# A nanobody against a polymerase nucleotidyl transferase domain

The target was a polymerase nucleotidyl transferase domain-containing protein from Synechococcales: MATLSAIRQERRSLRLAELKQGVRVVLEDHPLGEVWLFGSLARGDWDAFSDVDLLAISASSADARNLADALQSAGLGDDVLALSTDDWQRLRSGDDPYWRVIGAEALRLDTP

The starting nanobody (VHH): EVQLVESGGGLVQAGGSLRLSCVASGITSDLLFMAWYRQPPGNERDWVATIYRDKIYYADSVKGRFTVSRDNAKNTLYLQMNSLEPEDTATYYCWDFKRSIWGQGTLVTVSS

The target's site comprised a strand from D79 to L83, helical residues including R65, D69, Y98 and W99, and a loop bearing D95 and D96. The binder met it with all three CDRs and framework W47. Numbering is sequential along each chain, not an antibody scheme.

All structures were predicted, and every outcome was computed from them rather than measured. Each design was compared with the parent sequence, the best so far, and all swaps were in the binder.

## The strand and its acidic edge

F33Y/K98N ranked far worse than the starting sequence. The binder's F33, in CDR1, had rested on target D79 and L81, while K98, in CDR3, lay against target L81 and formed a backbone hydrogen bond with A82. No reliable pose emerged, and neither swap could be blamed individually.

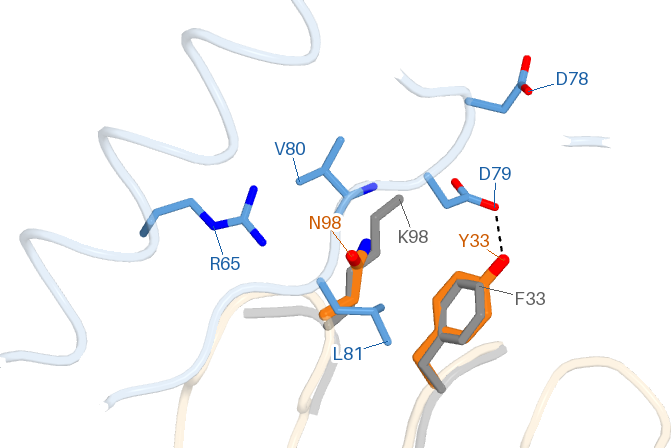
F33Y/K98N near target D79, V80 and L81, with old side chains gray, new ones orange and target residues blue. Dashes in these pictures mark polar contacts in a single prediction; the text follows the consensus of the predictions, so the two can differ.

Y57N was predicted to strengthen binding and entered the parent sequence. The smaller, polar asparagine in CDR2 still touched target P97 and Y98, as tyrosine had, while binder F97 lost contact with target Y98. These contacts did not explain the gain.

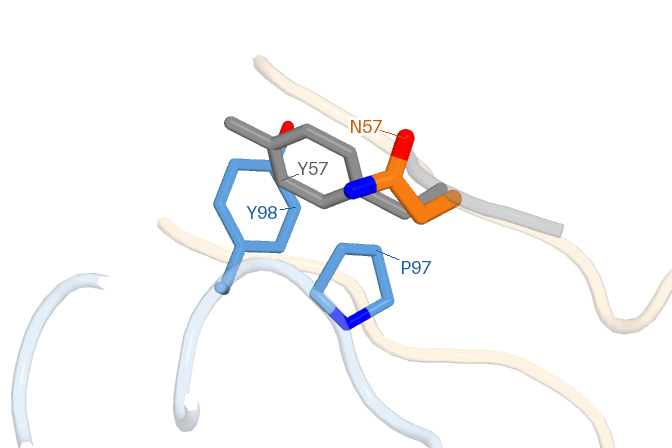
Y57N beside target P97 and Y98.

With R53Y/K55R, predicted affinity decreased. In CDR2, R53 had formed salt bridges with target D51, D53 and D79, whereas tyrosine offered only a hydrogen bond to D79. The new R55 also lost lysine's packing on target Y98, so either loss could have mattered.

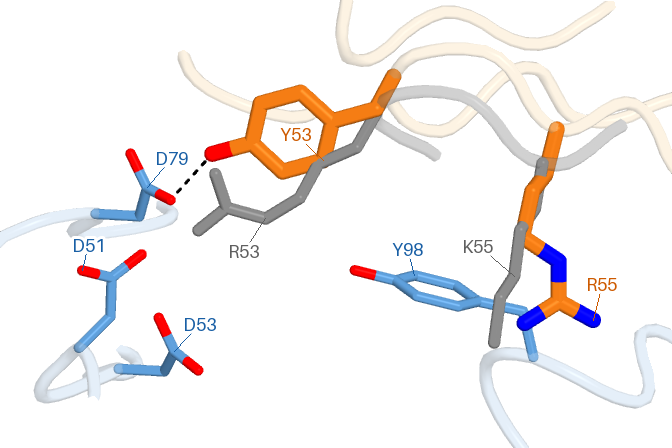
R53Y/K55R with target D51, D53, D79 and Y98.

F33N/S100H was predicted to weaken binding greatly. It removed the ring lying on target D79 and L81 and enlarged a CDR3 serine that hydrogen-bonded to target S61, R65 and A82. Lost packing or crowding was plausible, but the pose was too uncertain to tell.

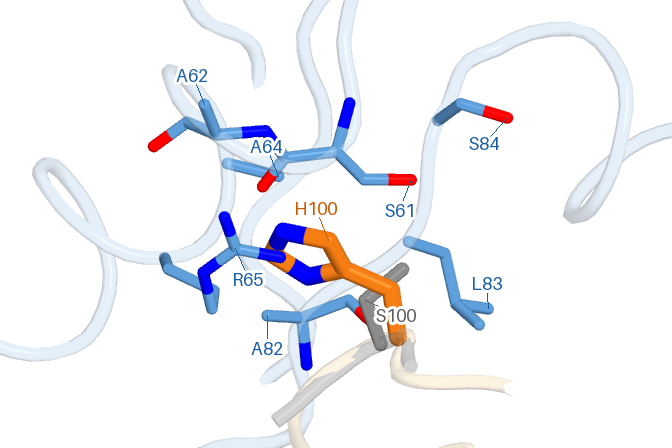
S100H laid onto the earlier design's pose, near target S61, R65 and A82.

F33Y/R53S ranked worse. Tyrosine's hydroxyl supplied a hydrogen bond to target D79 in place of phenylalanine's packing, but the short, neutral serine gave up arginine's salt bridges and made no lasting contact. Binder N57 also left target P97.

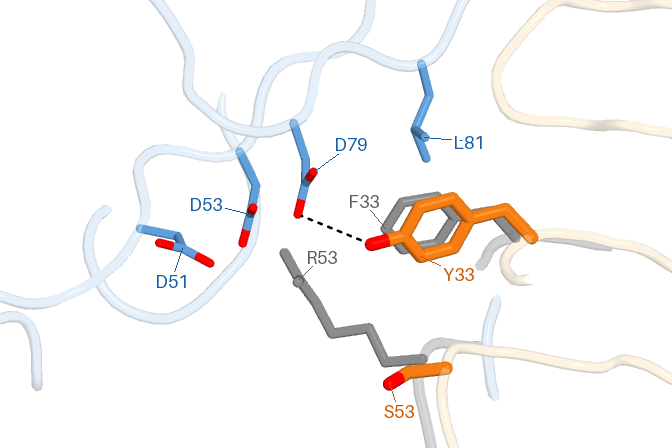
F33Y/R53S near target D51, D53, D79 and L81.

Predicted affinity also decreased with F33Y/R99E. Binder Y33 hydrogen-bonded to target D79 and packed on L81. In CDR3, glutamate kept the backbone hydrogen bond to target R65 but lost arginine's salt bridge with D69. Putting a negative charge near that aspartate was a likely cost.

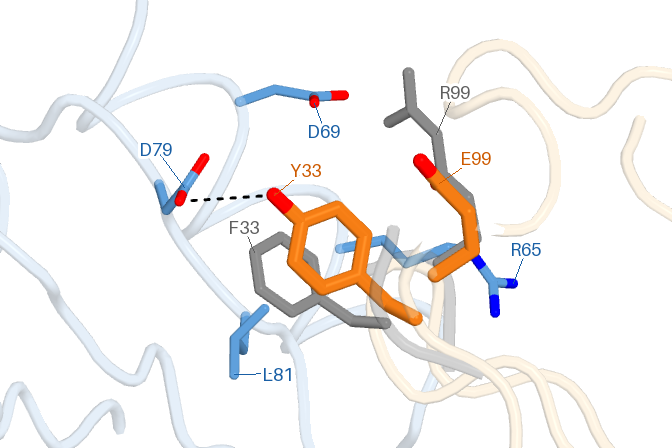
F33Y/R99E with target R65, D69, D79 and L81.

R53M/I101L was predicted to weaken binding. Uncharged methionine found no steady partner among the target aspartates that arginine had engaged, and binder F33 lost contact with target D79. Leucine in CDR3 only grazed target R65, like isoleucine before it, so the larger local change was in CDR2.

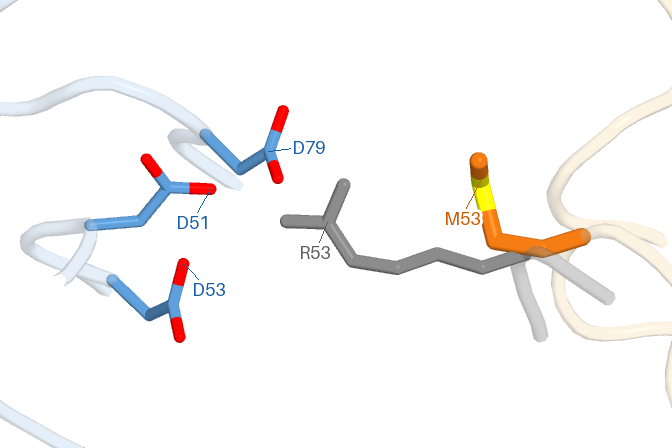
R53M near target D51, D53 and D79.

## The surface around target L81 and Y98

F33A/F97R ranked far worse. Binder F33 had covered target D79 and L81, and F97, in CDR3, had packed against target W99, its backbone hydrogen-bonded to A82. Removing both rings and adding a charge probably suited this largely hydrophobic surface poorly, though no dependable pose was obtained.

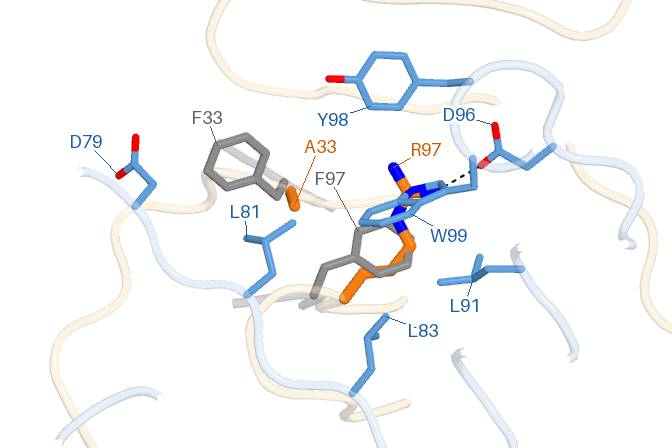
F33A/F97R near target D79, L81, Y98 and W99.

F33Y/Y52H increased predicted affinity, and both swaps joined N57 in the parent sequence. Binder Y33 gained a hydrogen bond to target D79, while histidine in CDR2 preserved tyrosine's packing on target Y98. Binder F97 regained target Y98, and R53 lost its bridge to target D53. The hydrogen bond may have helped, but the swaps were not separated.

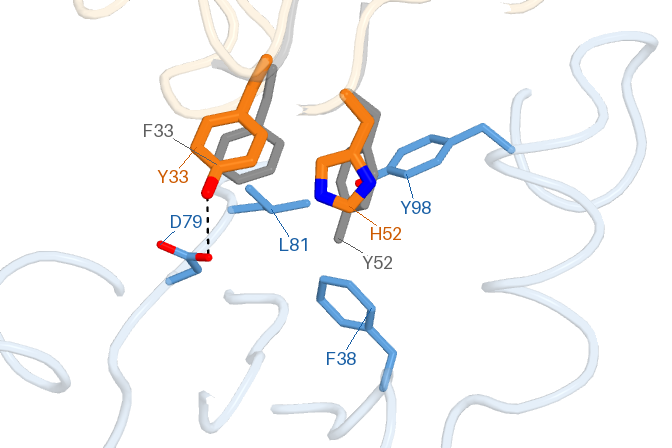
F33Y/Y52H with target D79, L81 and Y98.

Y33I sharply decreased predicted affinity. Isoleucine packed on target L81 and Y98 but could not hydrogen-bond to D79, and binder F97 lost contact with target Y98. A branched aliphatic side chain was apparently a poor substitute for a flat ring here.

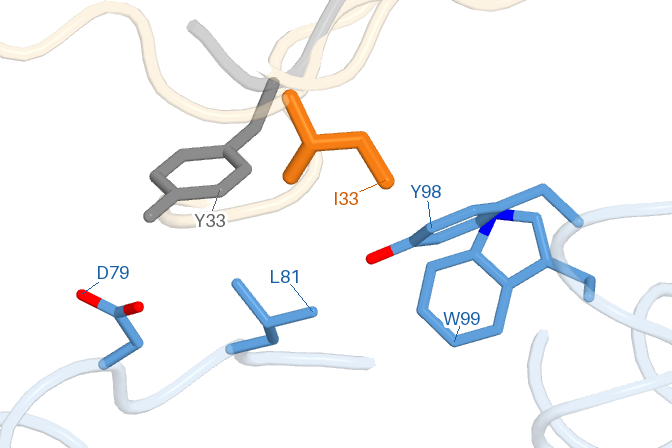
Y33I among target D79, L81, Y98 and W99.

## CDR3 and CDR1 along the helix and strand

R99W ranked far worse. Tryptophan retained the packing and backbone hydrogen bond with target R65, and removed a positive charge from its vicinity, but could not form the salt bridge with D69. That bridge seemed to be worth more than relief from the like charges.

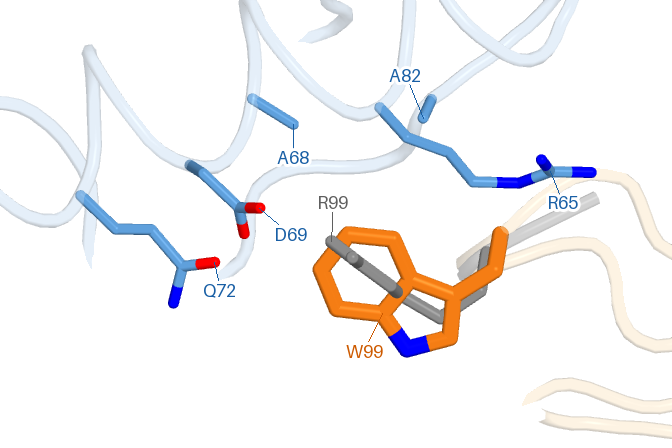
R99W beside target R65 and D69.

R99S/S100D was predicted to weaken binding. Serine kept contact with target R65 but lost the D69 bridge. The new aspartate traded a backbone hydrogen bond with target R65 for hydrogen bonds to S61 and the S84 backbone, but sat near negatively charged D87. Either electrostatic change could have outweighed the added contacts.

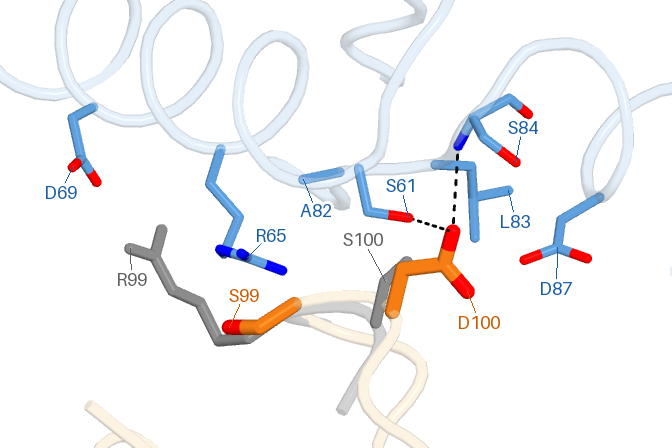
R99S/S100D with target S61, R65, D69, S84 and D87.

Y33H left predicted affinity about the same, and the parent sequence kept tyrosine. Histidine only brushed target D79 and L81, without tyrosine's hydrogen bond to D79. This suggested that a ring at this position mattered more than that particular bond.

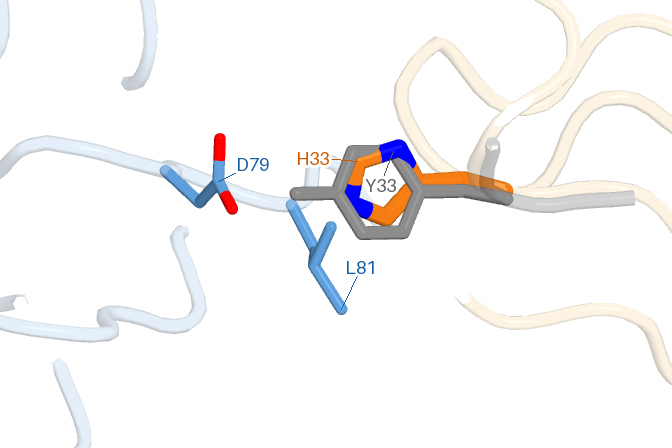
Y33H next to target D79 and L81.

K98M ranked worse. Methionine reproduced lysine's packing on target L81 and its backbone hydrogen bond with A82. However, neighboring binder R99 lost its packing on target R65 and its bridge to D69, so the cost may have been indirect.

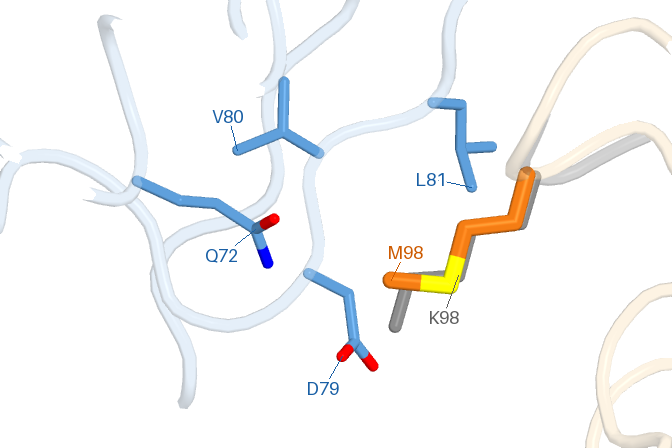
K98M near target D79, V80 and L81.

## The hydrophobic patches and CDR2

Predicted affinity decreased with R53S/W95I. Serine lost the salt bridges to target D51 and D79, and isoleucine failed to reach target L83 and L91, which the broad CDR3 tryptophan had covered. The backbone bond to target A82 also shifted from binder K98 to F97. The separate costs remained unknown.

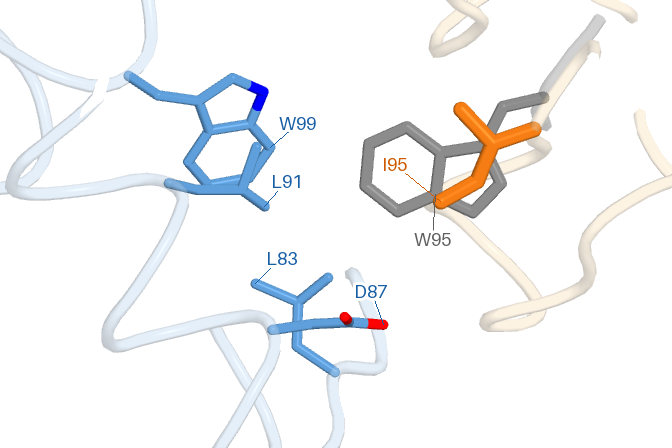
W95I near target L83, D87, L91 and W99.

H52W was predicted to weaken binding. Histidine had touched only target Y98, whereas tryptophan hydrogen-bonded to it and also reached F38, L81, W99 and I102. Yet binder T50 and F97 both lost their packing on target Y98, suggesting that the larger ring gained contacts at its neighbors' expense.

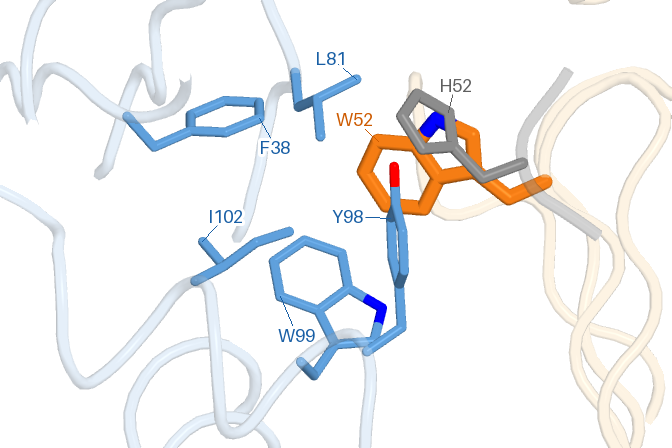
H52W among target F38, L81, Y98, W99 and I102.

Y33G ranked far worse. Lacking a side chain, glycine lost the hydrogen bond to target D79 and made no stable contact. Binder R99 also lost its bridge to target D69, hinting that the ring helped seat the wider interface.

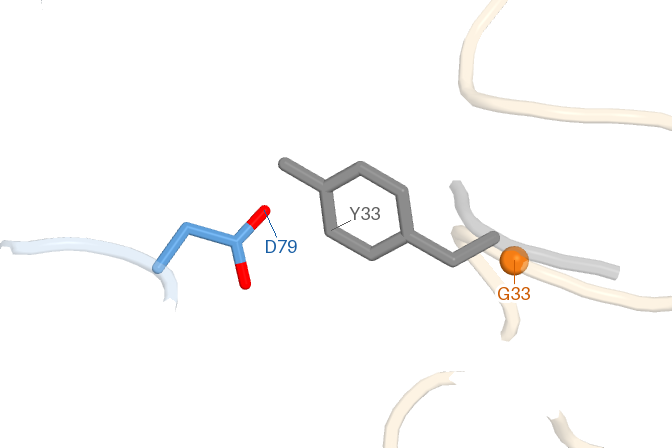
Y33G beside target D79.

R53Y/N57Y was predicted to strengthen binding and became the parent sequence. Binder Y53 gave up the bridges to target D51 and D79 without a steady replacement, while Y57 packed on target P97 and Y98, where asparagine had by then only skimmed P97. That packing may have helped, but Y57N had earlier ranked better, so any benefit probably depended on the surrounding swaps.

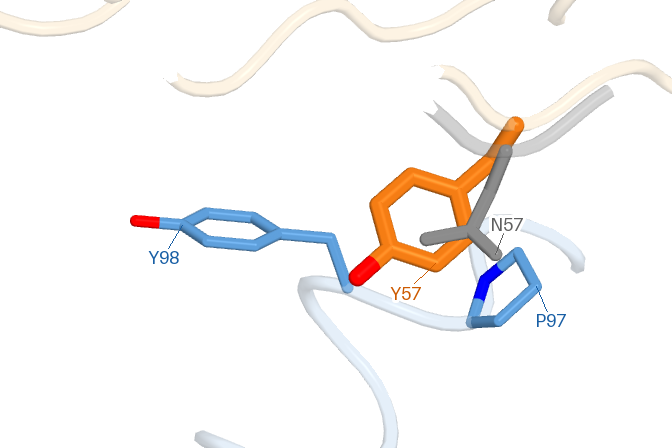
N57Y against target P97 and Y98.

With R99Y, predicted affinity decreased. Tyrosine kept the backbone hydrogen bond to target R65 but lost both the packing there and the salt bridge with D69, again pointing to the value of arginine's charge and reach.

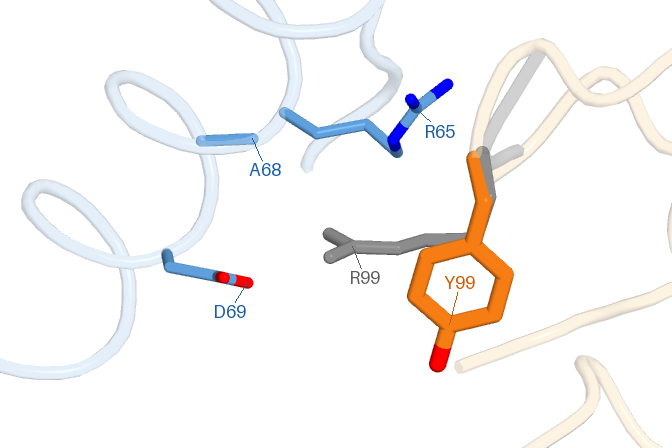
R99Y near target R65, A68 and D69.

## The whole interface

The best design carried F33Y/Y52H/R53Y, with position 57 back to tyrosine. It ranked far better than the start and had a confidently predicted interface.

Its sequence was: EVQLVESGGGLVQAGGSLRLSCVASGITSDLLYMAWYRQPPGNERDWVATIHYDKIYYADSVKGRFTVSRDNAKNTLYLQMNSLEPEDTATYYCWDFKRSIWGQGTLVTVSS

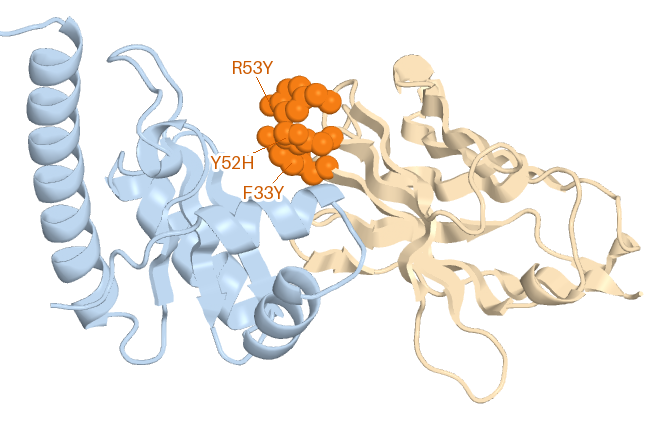
The final complex, with the target pale blue, the binder pale orange and side chains that differ from the start as orange spheres.

The predictions favored a ring at binder position 33, over target D79 and L81: tyrosine and histidine ranked alike, while isoleucine and glycine fared far worse. They favored arginine at binder 99, paired with target D69, since every design replacing it ranked worse. Lysine was preferred to methionine at binder 98, where the backbone met target A82.

Binder W95 covered target L83 and L91, F97 lay on target Y98 and W99, and the small S100 hydrogen-bonded to target S61. The predictions supported keeping all three, though each was changed only alongside another swap. Binder W47 and T50 engaged target D96 and were never varied.

Around target Y98, the predictions favored a modest ring at binder 52, with the choice at 57 depending on context. The salt bridges from binder 53 could be given up in at least one combination. The changes to avoid were stripping the ring from binder 33, removing the positive charge facing target D69, and adding bulk that cost neighboring residues their contacts.